The starting design is a nanobody (VHH) that sits against glutaredoxin from Myxococcales, using all three CDR loops and part of its framework.

Target sequence: MSASIVVYRTRFCPYCIRANFLLKGKGVPFEEIDVSGDLERRAWLREATGQHTVPQIFINDRSIGGYSELSALDRSGQLDRLLAEEPQR

Starting design: EVQLVESGGGLVQPGGSLTLSCAASGFISSIDLTAWYRQAPGKKRELVAGIDNDGIIFYMDSVKGRFTISRDNAKNSVYLQMNSLRAEDTAVYYCAALIRSPDDPDLYRAYWGQGTLVTVSS

Residues are numbered sequentially along each chain, not by an antibody scheme. Every structure here is a computed model, and every binding outcome is a prediction rather than a measurement.

Binder L98, Y108, A110 and W112 gather around F12 in a target loop, while binder D104 and D106 pair with target R42. CDR1, CDR2 and framework L47 face the target helix bearing P14, I17, R18 and F21. Each design makes swaps in the baseline, meaning the best binder so far.

## Design 1: F58W and L107Q

Q: Binder F58 in CDR2 rests on target I17, R18 and F21, and L107 in CDR3 on target T10 and S36. Would F58W with L107Q be a step backward?

A: Yes, predicted binding worsens sharply, and the baseline stays. The model finds no reliable pose. A bulkier ring may crowd the helix, or glutamine may pack less well than leucine.

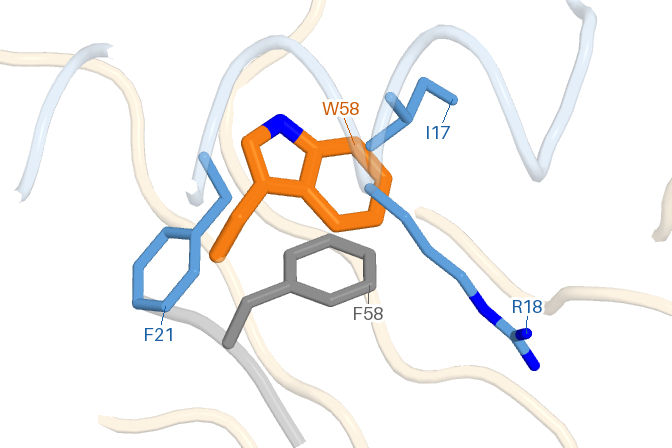
F58W beside target I17, R18 and F21, with the old side chain gray, the new one orange and target residues blue. In every panel, a dashed line is a polar contact in that particular model; the text goes by what most predictions agree on, which may be fewer bonds.

## Design 2: A110W

Q: Binder A110 in CDR3 lies against target F12. True or false: A110W would cost the binder some of its binding.

A: True; much of the predicted binding is lost, and alanine stays. No convincing pose emerges. Tryptophan probably cannot fit among the side chains already surrounding F12.

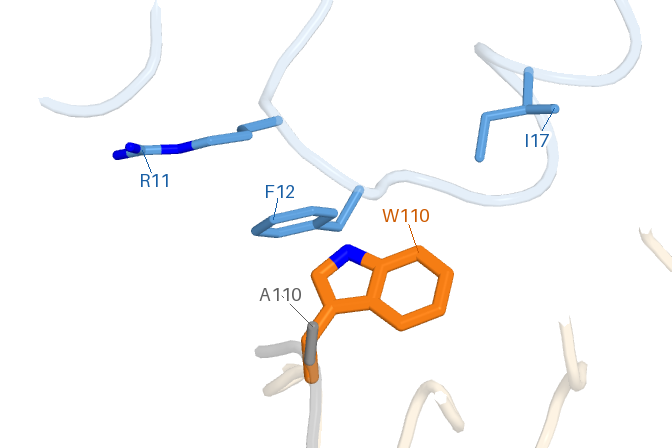
A110W laid onto the earlier pose, near target R11, F12 and I17.

## Design 3: D32A

Q: Binder D32 in CDR1 only grazes target P14. In the model, does D32A tighten or loosen the complex?

A: Neither; the modelled complex holds about as well, and the baseline stays. Alanine also just brushes P14, suggesting that the aspartate contributes little.

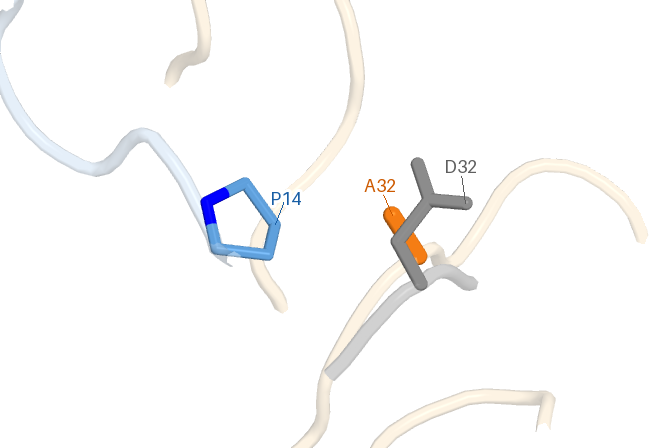
D32A next to target P14.

## Design 4: D106W

Q: Binder D106 in CDR3 makes a salt bridge to target R42, touches T53 and V54, and has a backbone hydrogen bond to T10. Would D106W be a step backward?

A: No, it is a predicted step forward and becomes the baseline. W106 keeps the T10 bond, lies against target V35, R42, L45, R46, H52 and V54, and hydrogen-bonds to the H52 backbone. This partly nonpolar site may prefer an uncharged occupant, even at the price of a salt bridge.

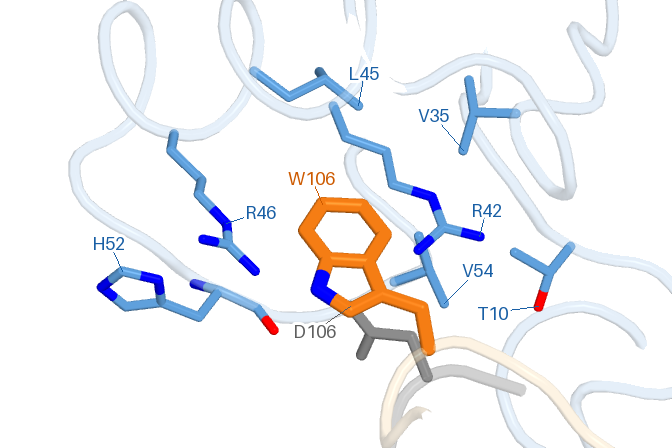
D106W among target T10, V35, R42, L45, R46, H52 and V54.

## Design 5: L33I and W106F

Q: Binder L33 in CDR1 touches target P14, and binder W106 occupies the site around target L45 and V54. True or false: L33I with W106F would cost binding.

A: True; the predicted loss is large, and neither swap is kept. Both look conservative, but there is no dependable pose to explain the result or separate their effects.

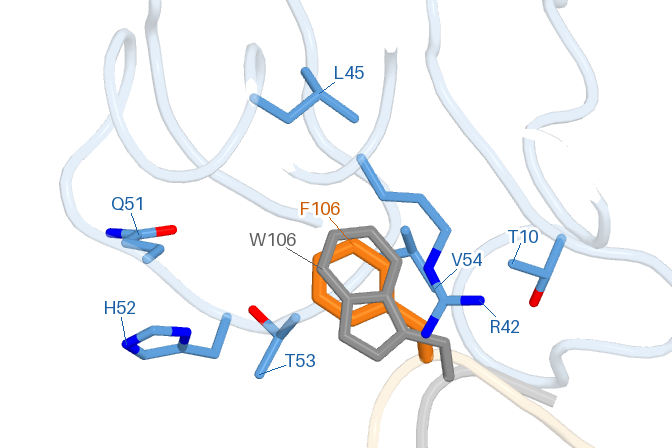
W106F near target R42, L45, H52 and V54.

## Design 6: D52Q and D104Q

Q: Binder D52 in CDR2 and D104 in CDR3 form salt bridges with target R18 and R42, respectively. Do D52Q and D104Q tighten or loosen the modelled complex?

A: They loosen it greatly in the model, so both aspartates stay. The binder's placement becomes uncertain. Glutamine can hydrogen-bond but has no charge, so losing one or both ion pairs is the likely cause.

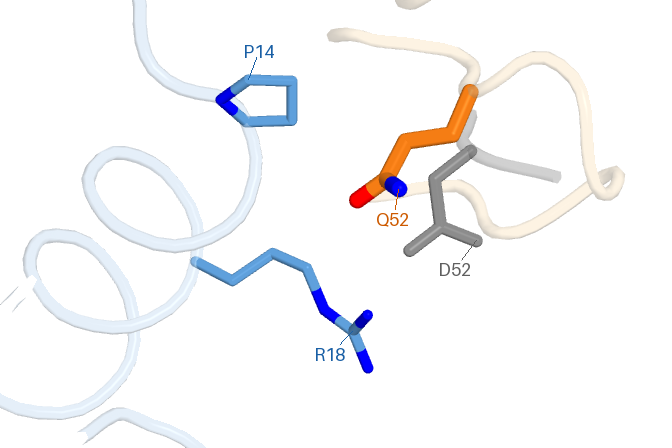
D52Q beside target P14 and R18.

## Design 7: D32L and I56F

Q: Binder D32 skims target P14, and I56 in CDR2 leans on target R18. Would D32L with I56F set the binder back?

A: No, predicted binding improves, and both swaps join the baseline. L32 now packs against P14, and F56 against R18. Binder F58 loses target R18, while binder W106 gains target T53 but loses V35 and the H52 hydrogen bond. Nonpolar cover for the proline, a ring against the arginine, or both may explain the gain.

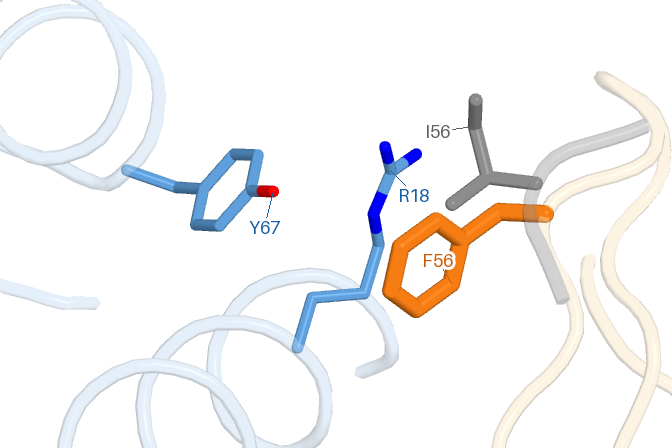
I56F with target R18 and Y67.

## Design 8: F56D and L107Q

Q: Binder F56 lies on target R18, and binder L107 on target T10 and S36. True or false: F56D with L107Q would weaken binding.

A: True; predicted binding falls, and the baseline stands. D56 forms a salt bridge with R18, but binder D54 loses its own. Q107 touches S36 and hydrogen-bonds to its backbone, yet leaves T10. The new polar contacts probably do not repay what they displace.

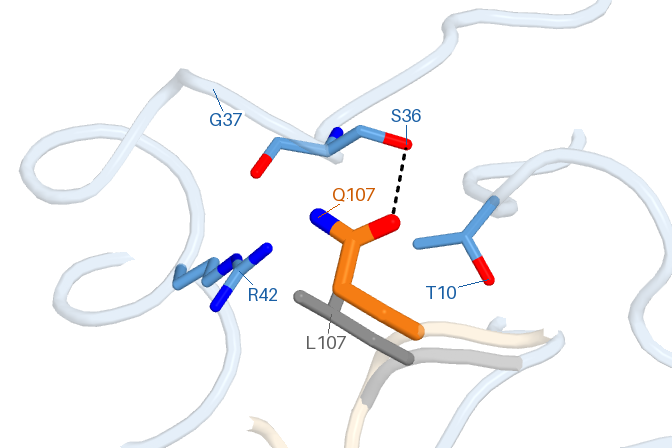
L107Q near target T10, S36, G37 and R42.

## Design 9: W106A

Q: Binder W106 touches target R42, L45, R46, H52, T53 and V54. In the model, does W106A tighten or loosen the complex?

A: Neither; predicted binding is about the same, and W106 stays. Alanine retains only the V54 contact and the backbone bond to target T10. The earlier gain may therefore owe more to removing aspartate than to adding a large ring.

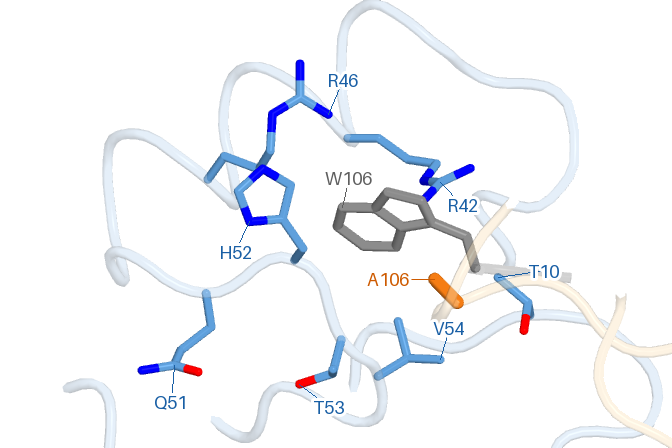
W106A among target T10, R42, R46, H52 and V54.

## Design 10: L33M and F58I

Q: Binder L33 meets target P14, and binder F58 meets target I17 and F21. Would L33M with F58I be a step backward?

A: No, the prediction is a step forward, and this becomes the baseline. M33 still touches P14, I58 keeps only F21, and binder W106 regains target V35. Flexible methionine or the smaller isoleucine may seat the helix better, though neither can be credited alone.

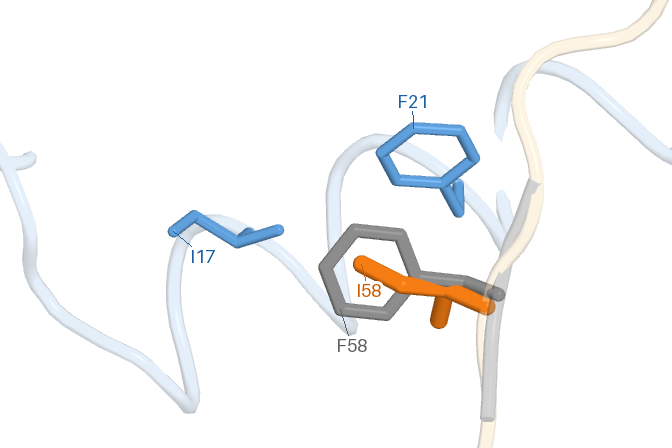
F58I beside target I17 and F21.

## Design 11: I58W and D104Y

Q: Binder I58 rests on target F21, and binder D104 pairs with target R42. True or false: I58W with D104Y would cost binding.

A: True; predicted binding drops steeply, and both swaps are discarded. The model cannot place the binder with confidence. Crowding at the helix and loss of the salt bridge are both plausible causes.

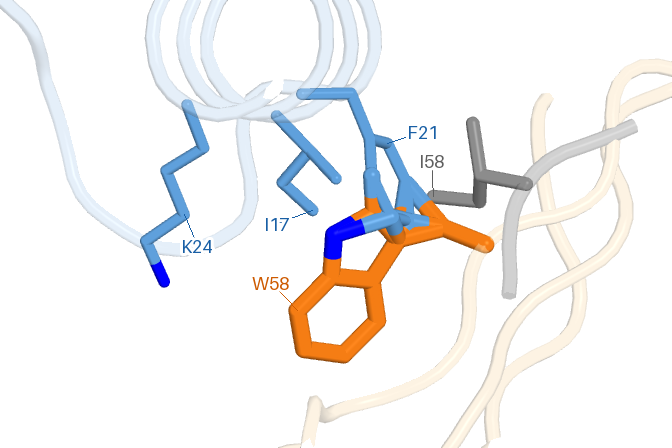
I58W near target I17, F21 and K24.

## Design 12: W106N and Y108L

Q: Binder W106 sits by target R42, L45 and V54, while Y108 in CDR3 covers target F12, C13 and P14. Do W106N and Y108L tighten or loosen the modelled complex?

A: They are predicted to loosen it severely, so the baseline holds. No trustworthy pose remains. Since position 106 tolerates alanine, suspicion falls on losing the Y108 ring, although polar asparagine could also hurt.

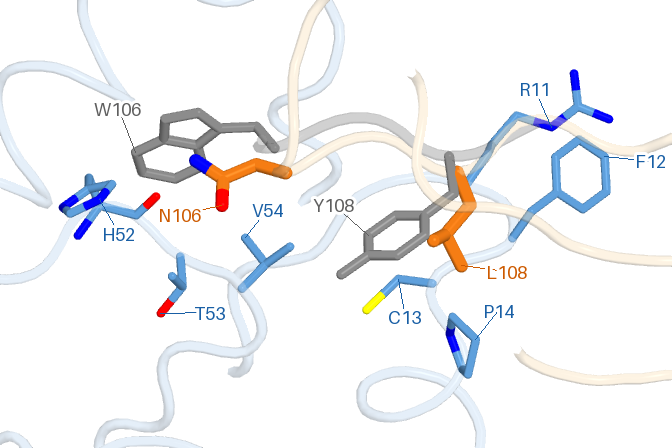
W106N and Y108L laid onto the earlier pose, near target F12, C13, P14, H52 and V54.

## Design 13: F56L and D104E

Q: Binder F56 presses on target R18, and binder D104 bridges to target R42. Would F56L with D104E set the binder back?

A: Yes, predicted binding worsens, and neither swap is kept. L56 still meets R18, but E104 scarcely contacts R42, and the binder also loses packing on target I17 and V35. Glutamate may be too long for this salt bridge, and leucine may cover arginine less well than a flat ring.

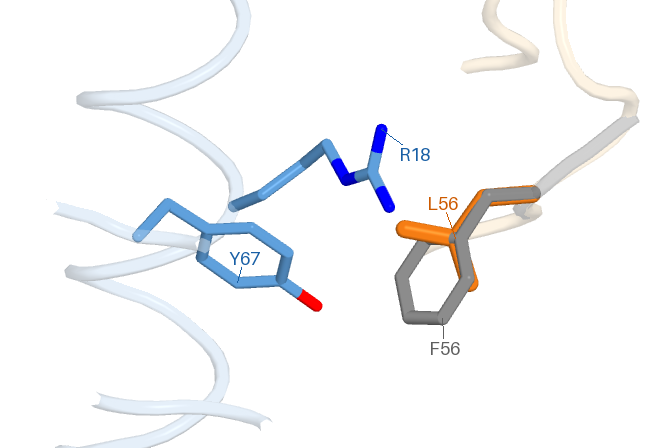
F56L with target R18 and Y67.

## Design 14: I58F and Y108E

Q: Binder I58 touches target F21, and binder Y108 spans target F12, C13 and P14. True or false: I58F with Y108E would weaken binding.

A: True; the computed loss is large, and the baseline stays. E108 keeps those neighbours and hydrogen-bonds to target T10 and the C13 backbone. F58 touches target I17 and F21, while binder L47 loses both. Earlier baselines carry F58, so burying a charge at 108 is the likelier problem.

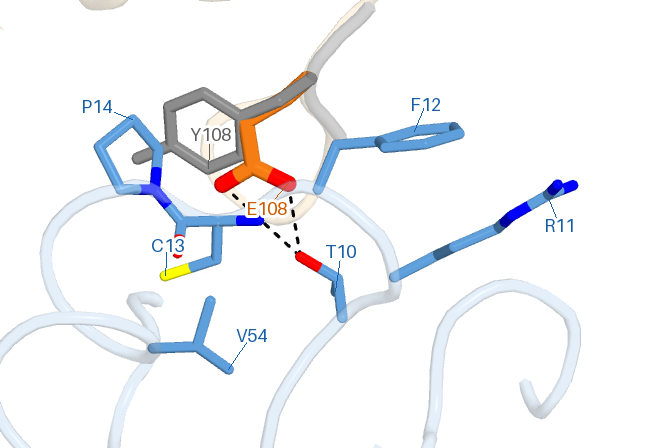
Y108E among target T10, F12, C13 and P14.

## Design 15: D54E and I58V

Q: Binder D54 in CDR2 pairs with target R18, and binder I58 contacts target F21. In the model, do D54E and I58V tighten or loosen the complex?

A: Neither; predicted binding is essentially unchanged, and the baseline remains. E54 keeps the salt bridge and adds a hydrogen bond to target Y15, while V58 still reaches F21. Both swaps seem to preserve the chemistry that matters.

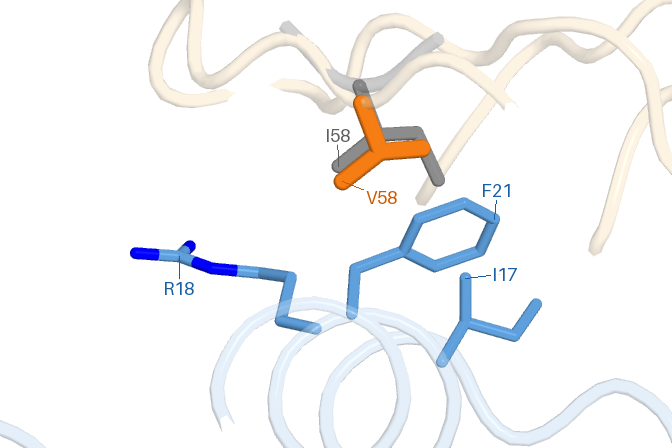
I58V beside target I17, R18 and F21.

## Design 16: L98P and Y108F

Q: Binder L98 in CDR3 lies against target F12, and binder Y108 against target F12, C13 and P14. Would L98P with Y108F be a step backward?

A: Yes, predicted binding is far worse, and both swaps are dropped. Each new residue keeps the old contacts, so these do not explain the loss. Proline may strain the base of CDR3, or the tyrosine hydroxyl may matter.

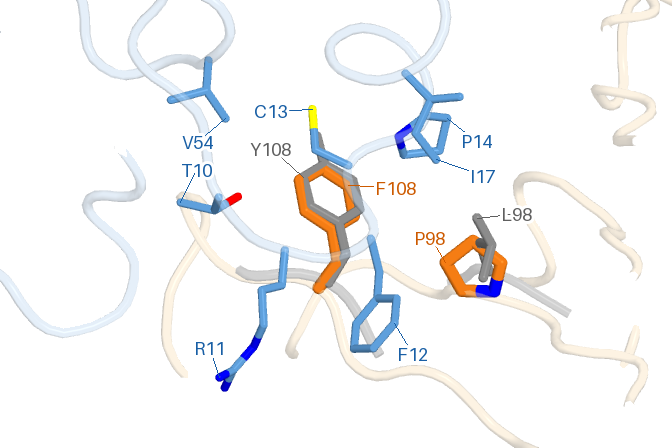
Y108F and L98P near target F12, C13, P14 and I17.

## What the target wants

Design 10 is the best overall, carrying D32L, L33M, I56F, F58I and D106W. It is predicted to bind far better than the start, with moderate confidence in the modelled interface.

Final design: EVQLVESGGGLVQPGGSLTLSCAASGFISSILMTAWYRQAPGKKRELVAGIDNDGFIIYMDSVKGRFTISRDNAKNSVYLQMNSLRAEDTAVYYCAALIRSPDDPWLYRAYWGQGTLVTVSS

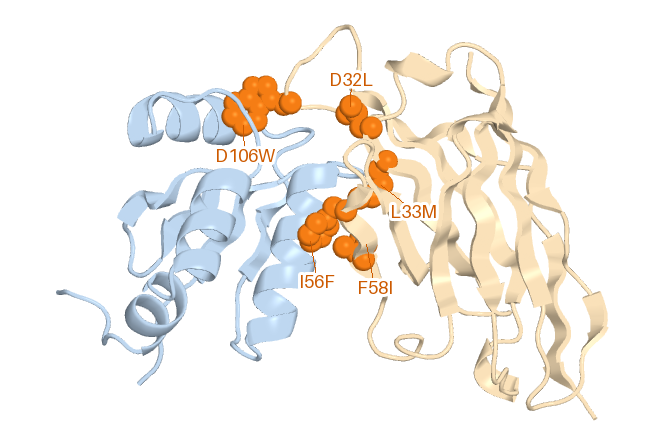
The final complex, with the target pale blue, the binder pale orange and side chains that differ from the start as orange spheres.

Around target F12 and P14, the predictions favor close nonpolar packing. Binder L98, Y108, a small A110 and W112 surround F12, while L32 and M33 cover P14. Toward target F21, they favor a modest aliphatic side chain at binder 58, either isoleucine or valine, alongside L47.

At target R18, the favored binder has acids at 52 and 54 and an aromatic ring at 56. At target R42, it has aspartate at 104. Binder 106 does better with tryptophan than aspartate, though alanine serves about as well as tryptophan.

The predictions argue most directly against bulk at binder 110. With less certainty, because these swaps come in pairs, they also disfavor tryptophan at 58, proline at 98, glutamine at 107, replacing Y108, neutralizing 52 and 104, and combining L33I with W106F.